The target was a PTS EIIA type-2 domain-containing protein from Phycisphaerae bacterium.

Target sequence: MLSEFLNPKLVQRLDPSPEINLFIRSVCQEVSVAVGLAETTLEQAFLARMRSGAVSTPEGVAFLHAVVVGAKQTVVGCCVMPKGLLLDYTNPPADIIFTLVGNSETPWQHVRLLARLSRIACDADTRKRIKNAANNDALLATLLEEDKRHG

Starting minibinder sequence: NKEEKINKSLKKVVKEFKKQFKFFKELFKETKDKNPLFVIELLLDSFDTILEIADKELRHHGGDDDHRRRFRRYRRRLRRISFRMQRFVERNRQ

Predicted complex (target, then binder):
Amino acid sequence: MLSEFLNPKLVQRLDPSPEINLFIRSVCQEVSVAVGLAETTLEQAFLARMRSGAVSTPEGVAFLHAVVVGAKQTVVGCCVMPKGLLLDYTNPPADIIFTLVGNSETPWQHVRLLARLSRIACDADTRKRIKNAANNDALLATLLEEDKRHG
Amino acid sequence: NKEEKINKSLKKVVKEFKKQFKFFKELFKETKDKNPLFVIELLLDSFDTILEIADKELRHHGGDDDHRRRFRRYRRRLRRISFRMQRFVERNRQ
């Protein structure tokens, strides 16, 4: 269930869209506190994933994810950016960006959570509800409702 | 027993990749939507990191021949699953 892992400080509607480097740094700052790792370790892990493969879908959903040695817990976040953020030059800008940092001691949980976020992202009505959440609290509530529906 | 925990962890990873690959493969076949293909590709992003971590942890703790054989067996299963997932995406990307 996403409710166990969602960090409210990582659930944000951001308009205008931040610059990509500033966005990643702000995510790493919050994740660093949550998982007990240096911001630079997290940044390097995210950038490595972004360079190695698929980070976004044609439908405007992106995944900023990594499994990191020493992470004390698994953390999930979600940012909605109505103006979009380009993370992958082969796909349109993403307006929904999920964050997932996995605890290296429970790697199956990372696979499970990534798949669950992806199942939510495969549903067009679900994407629309997430994009249309008016503020951070509404976004958090919507994510929890969609998690229950899909799961 | 650290070695047993590592092997139990890999067993769970094998089960999870199989489950998710089956689900998204079936979804792709039912809908012909490209989204499930991107999900399978995204799941593959985690594969190498998970395997590297498990390999390093087992090396640090040693383990007897039985633990090493079980690890090699789970590694082979994971590599086979990864290969099948990669082939599926490549065949259906176009």

Every structure and binding outcome described here was predicted by computation, and none was measured.

## Candidate 1: F24Y

In the binder's first helix, F24 rested against the target's A115 and R119. The change F24Y, which added a hydroxyl to its ring, was disfavored by the calculation.

Y24 stayed against R119 and hydrogen-bonded to the backbone of A115. Elsewhere, the binder's L43 and I53 gained contacts, while its D33 and N35 moved away from the target's E59. These mixed shifts did not clearly explain the result, but the new hydrogen bond brought no predicted net gain. The starting design remained the current lead.

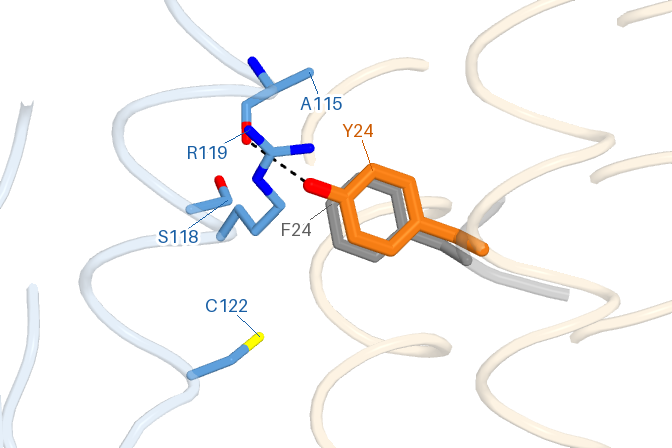
F24Y is shown near the target's A115, S118, R119 and C122, with the old side chain in gray, the new one in orange and target residues in blue. The close-ups each come from a single predicted structure, whose polar contacts are dashed; the description keeps to bonds found in a majority of the models.

## Candidate 2: E16L

The binder's E16, also in the first helix, lay against the target's V111 and R112 and formed a salt bridge with the arginine. With E16L, predicted affinity fell sharply.

L16 touched the target's W108 instead. New contacts from the binder's N35 to the target's T57, and from P36 to C122, did not compensate. The likely cost was the salt bridge, since leucine offers a hydrophobic surface but cannot pair with a positive charge. E16 was retained.

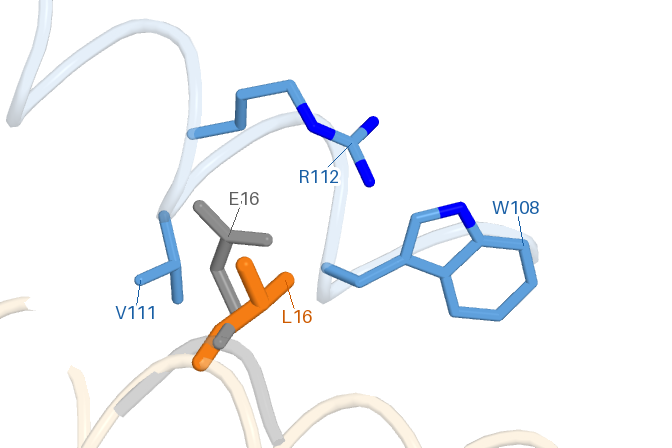
E16L is shown with the target's W108, V111 and R112.

## Candidate 3: T49N

T49, in the binder's second helix, only grazed the target's R49 and V67. Replacing it through T49N was predicted to be advantageous.

N49 settled against both residues and hydrogen-bonded to the backbone of V67. Nearby, the binder's D45 gained hydrogen bonds to the target's S52 and H65, and the binder's I53 reached V67. The amide of asparagine extends farther than the hydroxyl of threonine, which probably let it meet the backbone of this target strand. This candidate became the current lead.

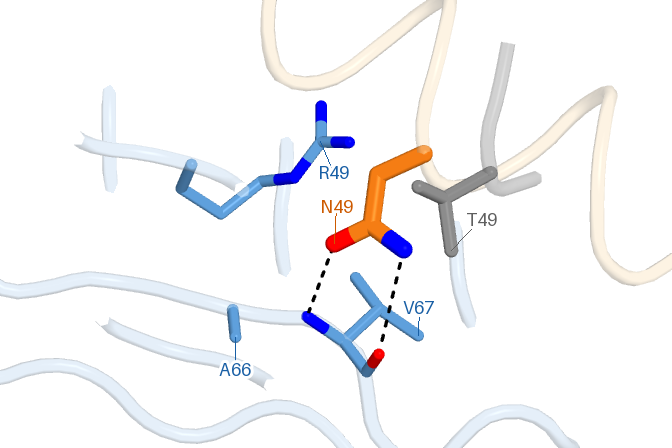
T49N is shown beside the target's R49, A66 and V67.

## Candidate 4: F38Y

In the current lead, F38 of the second helix lay along the target loop formed by A54, V55, S56 and T57, and also touched F63. F38Y was predicted to be tolerated, with no clear gain or loss.

Y38 contacted T57 and P58, giving up the rest of the patch. The similar outcome suggested that an aromatic ring could sit against this loop in more than one way. The change was not carried forward.

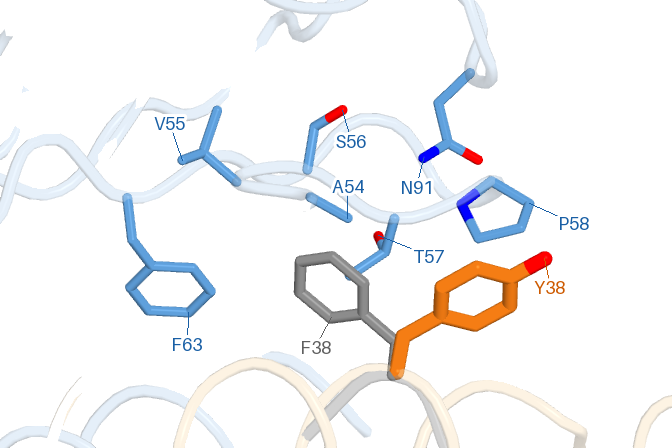
F38Y is shown with the target's loop from A54 to P58, along with F63 and N91.

## Candidate 5: F38M and I50L

This candidate combined F38M and I50L, both in the binder's second helix. F38 had covered the target's A54 to T57 and F63, while I50 had touched the target's P107. Together the changes were expected to reduce affinity.

M38 touched only P58, whereas L50 kept P107 and added V67. Flexible methionine may have been a poor substitute for a broad ring. However, tyrosine had also left much of this patch without a penalty, and neither change was tried alone, so the cause remained uncertain. Both were dropped.

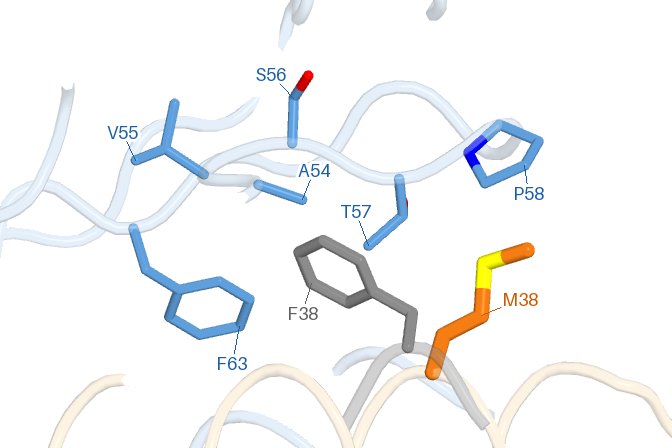
F38M is shown with the target's A54, V55, S56, T57, P58 and F63.

## Candidate 6: F17Y

The binder's F17 projected from the first helix onto the target's V111. After F17Y, predicted affinity was essentially unchanged.

Y17 made the same contact, although the binder's Q20 lost a hydrogen bond to the target's R119. The ring shared by both residues probably supplied what V111 needed, and the hydroxyl found no target partner. The current lead kept F17.

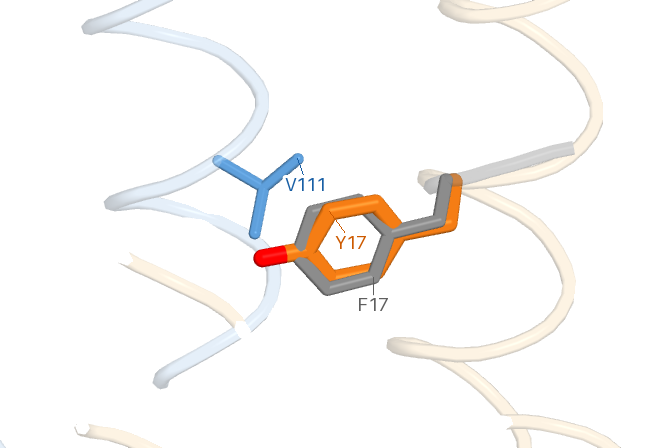
F17Y is shown next to the target's V111.

## Candidate 7: V39I

V39, in the binder's second helix, sat against the target's S118. The calculation neither favored nor disfavored V39I.

The longer I39 kept S118 and reached C122, and a salt bridge appeared between the binder's K5 and the target's E105. There seemed to be room for an extra carbon, but the added contacts did not translate into a predicted benefit. V39 stayed.

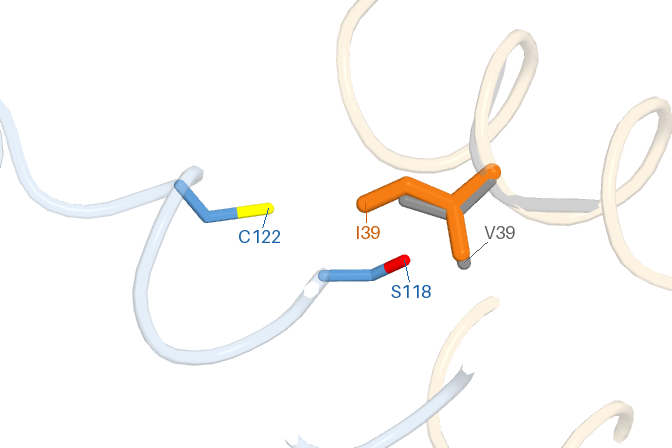
V39I is shown with the target's S118 and C122.

## Candidate 8: L42S

The binder's L42 extended from the second helix to a hydrophobic patch formed by the target's F63 and L114. L42S was predicted to destabilize the complex.

S42 made only glancing contact with F63, H65, L114 and S118. Hydrogen bonds from the binder's Q20 to the target's R119, and from D45 to S52, also disappeared. A small polar side chain probably left this patch poorly covered, where leucine had buried nonpolar surface. The change was rejected.

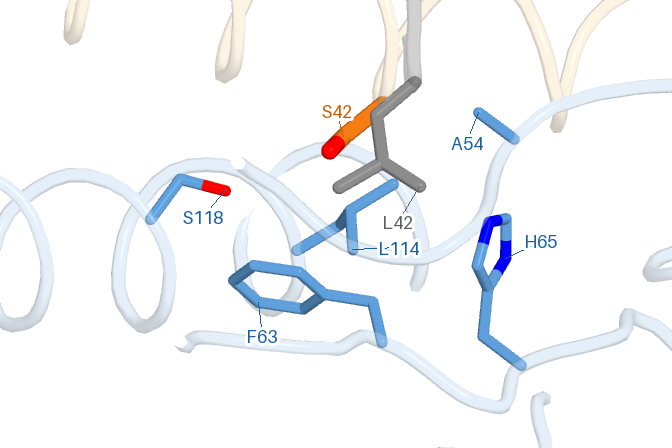
L42S is shown among the target's A54, F63, H65, L114 and S118.

## Candidate 9: S9A and N35M

Here S9A in the first helix accompanied N35M in the second. The binder's S9 had touched the target's W108, and N35 had contacted E59 and C122, with a hydrogen bond to E59. The pair was expected to enhance affinity.

A9 touched both P107 and W108. M35 lost the hydrogen bond but spread across the target's T57, E59, V61, A121 and C122. The binder's F24 also gained S118 and C122, and its L27 reached C122. Methionine plausibly filled a largely nonpolar recess, while alanine suits both a helix and a tryptophan neighbor. Because the changes came together, neither could be credited alone. Both entered the current lead.

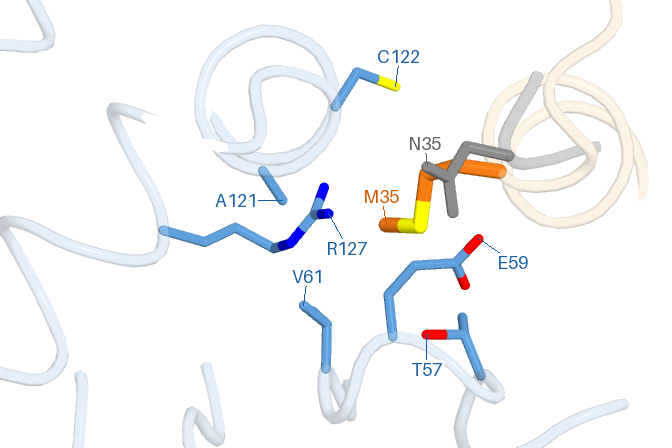
N35M is shown with the target's T57, E59, V61, A121, C122 and R127.

## Candidate 10: V13L

V13, in the binder's first helix, leaned on the target's P107 and W108. V13L left predicted affinity about where it was.

L13 retained both partners. Small rearrangements elsewhere went both ways: the binder's K5 gained a salt bridge to the target's E105, for example, while the binder's E52 lost one to the target's R49. Either aliphatic side chain appeared adequate for this hydrophobic surface, and V13 was kept.

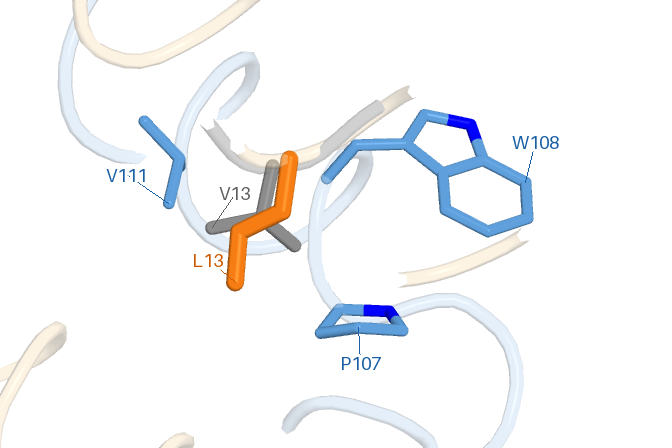
V13L is shown with the target's P107, W108 and V111.

## Candidate 11: E41Q

The binder's E41, in the second helix, just brushed the target's A54. Removing its charge with E41Q made no appreciable difference to the calculation.

Q41 had no consistent target partner, and the salt bridge between the binder's E52 and the target's R49 was absent. Position 41 was probably too peripheral for its charge to matter much. The current lead was unchanged.

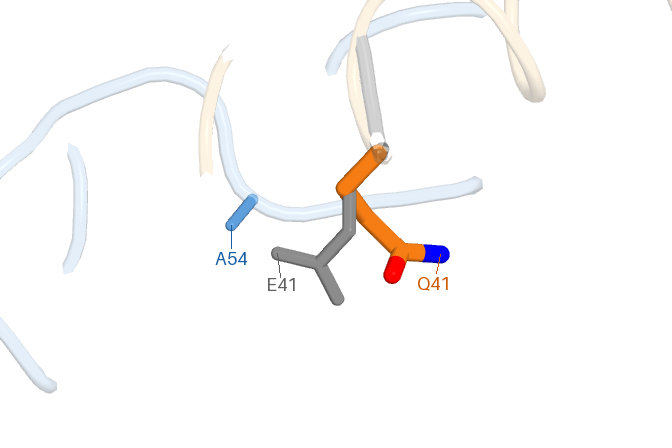
E41Q is shown near the target's A54.

## Candidate 12: F24Y

F24Y was tried again, now in a binder carrying T49N, S9A and N35M, where F24 touched the target's A115, S118, R119 and C122. This time it was predicted to be tolerated, though without benefit.

Y24 lay against A115 and hydrogen-bonded to the backbones of A115 and R119, but gave up S118 and C122. The binder's Q20 lost its hydrogen bond to R119, and I50 lost the target's V67. Polar gains may have offset these losses. The effect of tyrosine thus seemed to depend on the surrounding design, but in neither setting did it surpass phenylalanine, which was retained.

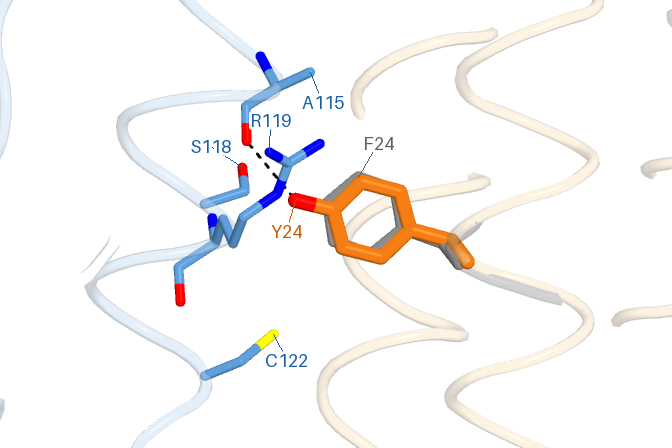
F24Y is shown in this later background with the target's A115, S118, R119 and C122.

## Candidate 13: D45S

The binder's D45, in the second helix, made a salt bridge and a backbone hydrogen bond with the target's R49, and also hydrogen-bonded to S52 and H65. With D45S, predicted affinity held roughly steady.

S45 preserved the backbone bond to R49 and the bond to H65, but lost the salt bridge and the link to S52. A few contacts elsewhere also lapsed. This suggested that a small hydrogen-bonding residue was sufficient and that the negative charge was dispensable here. D45 nevertheless stayed, as serine offered no predicted gain.

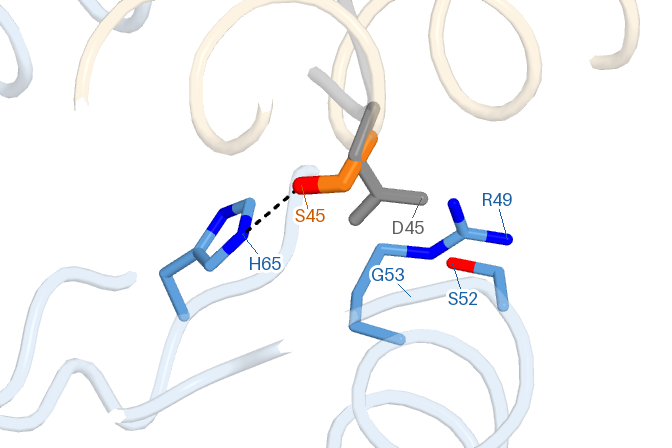
D45S is shown with the target's R49, S52, G53 and H65.

## Candidate 14: A9R and E16Y

A9R and E16Y both placed larger residues in the binder's first helix. A9 had touched the target's P107 and W108, while E16 had contacted V111 and formed its salt bridge with R112. The combination was predicted to be severely damaging.

R9 touched only W108. Y16 lay against V111, R112 and A115, but could not form the salt bridge. The binder's K12, V13 and F24 lost contact with the target's W108, P107 and A115, respectively, suggesting that the helix sat less snugly. Losing the charge pair was a plausible cause, consistent with E16L, although the bulk of R9 could also have contributed. Neither change was kept.

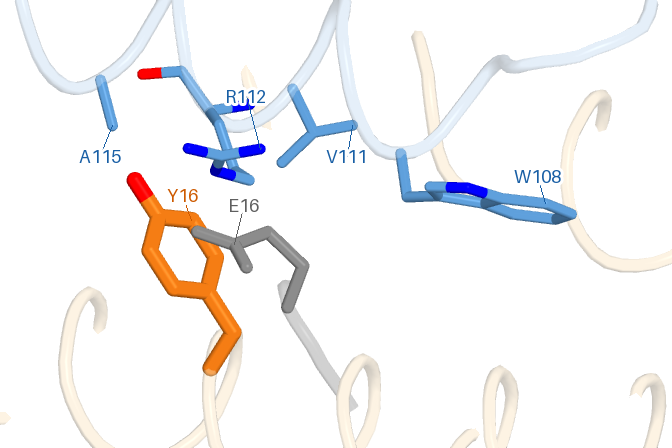
E16Y is shown with the target's W108, V111, R112 and A115.

## Candidate 15: I50P

I50, in the binder's second helix, contacted the target's V67 and P107. I50P was favored by the calculation.

P50 itself only skimmed P107, but its neighbors shifted. The binder's D48 formed a salt bridge with the target's R49, the binder's N49 reached S104, and I53 met P107. Meanwhile, the binder's D45 lost its salt bridge to R49 and its hydrogen bond to S52, and L42 left the target's H65. Proline lacks a backbone amide hydrogen and often bends a helix, so it may have repositioned this segment, though the contacts alone did not explain the gain. The change was carried forward.

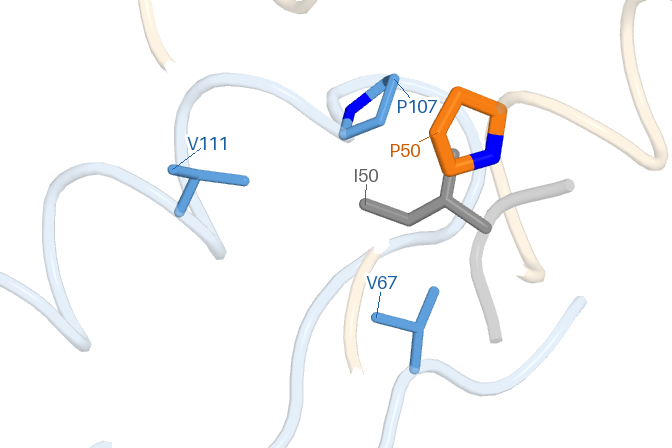
I50P is shown with the target's V67, P107 and V111.

## The resulting design

Candidate 15 was the best design overall, carrying S9A, N35M, T49N and I50P. Its predicted binding was far better than that of the starting design, and its interface was modelled with confidence.

Final sequence: NKEEKINKALKKVVKEFKKQFKFFKELFKETKDKMPLFVIELLLDSFDNPLEIADKELRHHGGDDDHRRRFRRYRRRLRRISFRMQRFVERNRQ

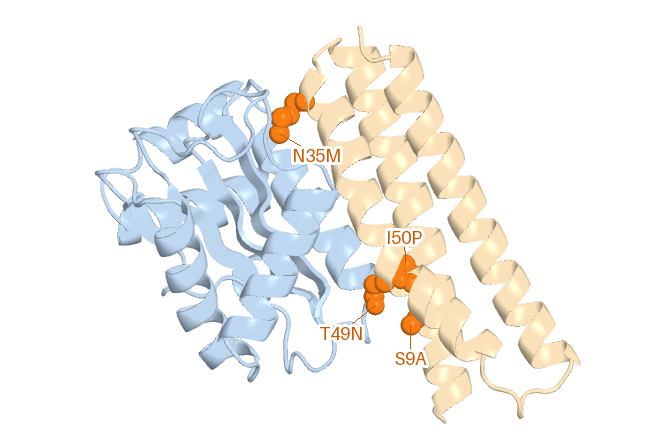
The whole final complex is shown with the target in pale blue, the binder in pale orange and the side chains that differ from the start as orange spheres.

## What the predictions favored

Along the binder's first helix, the predictions favored an acidic residue at position 16, paired with the target's R112. Both candidates that removed it fared much worse, although one also carried A9R. Around it, the target's P107, W108 and V111 accepted alanine at binder position 9, valine or leucine at 13, and either aromatic residue tried at 17. Phenylalanine was the safer choice at 24, facing the target helix from A115 to C122.

Along the second helix, the predictions favored a hydrophobic residue at 42 to cover the target's F63 and L114, and asparagine at 49 beside V67. Methionine at 35, near V61, A121 and C122, was favored together with alanine at 9. Position 38 accepted either aromatic ring tried, 39 took valine or isoleucine, and 41 and 45 did not need their charges. Proline at 50 was favored in the one setting tried, possibly through its effect on helix shape.

The changes to avoid, according to the calculation, were removing the charge at 16, putting a small polar residue at 42, and combining F38M with I50L. Extra contacts or hydrogen bonds did not by themselves ensure higher predicted affinity.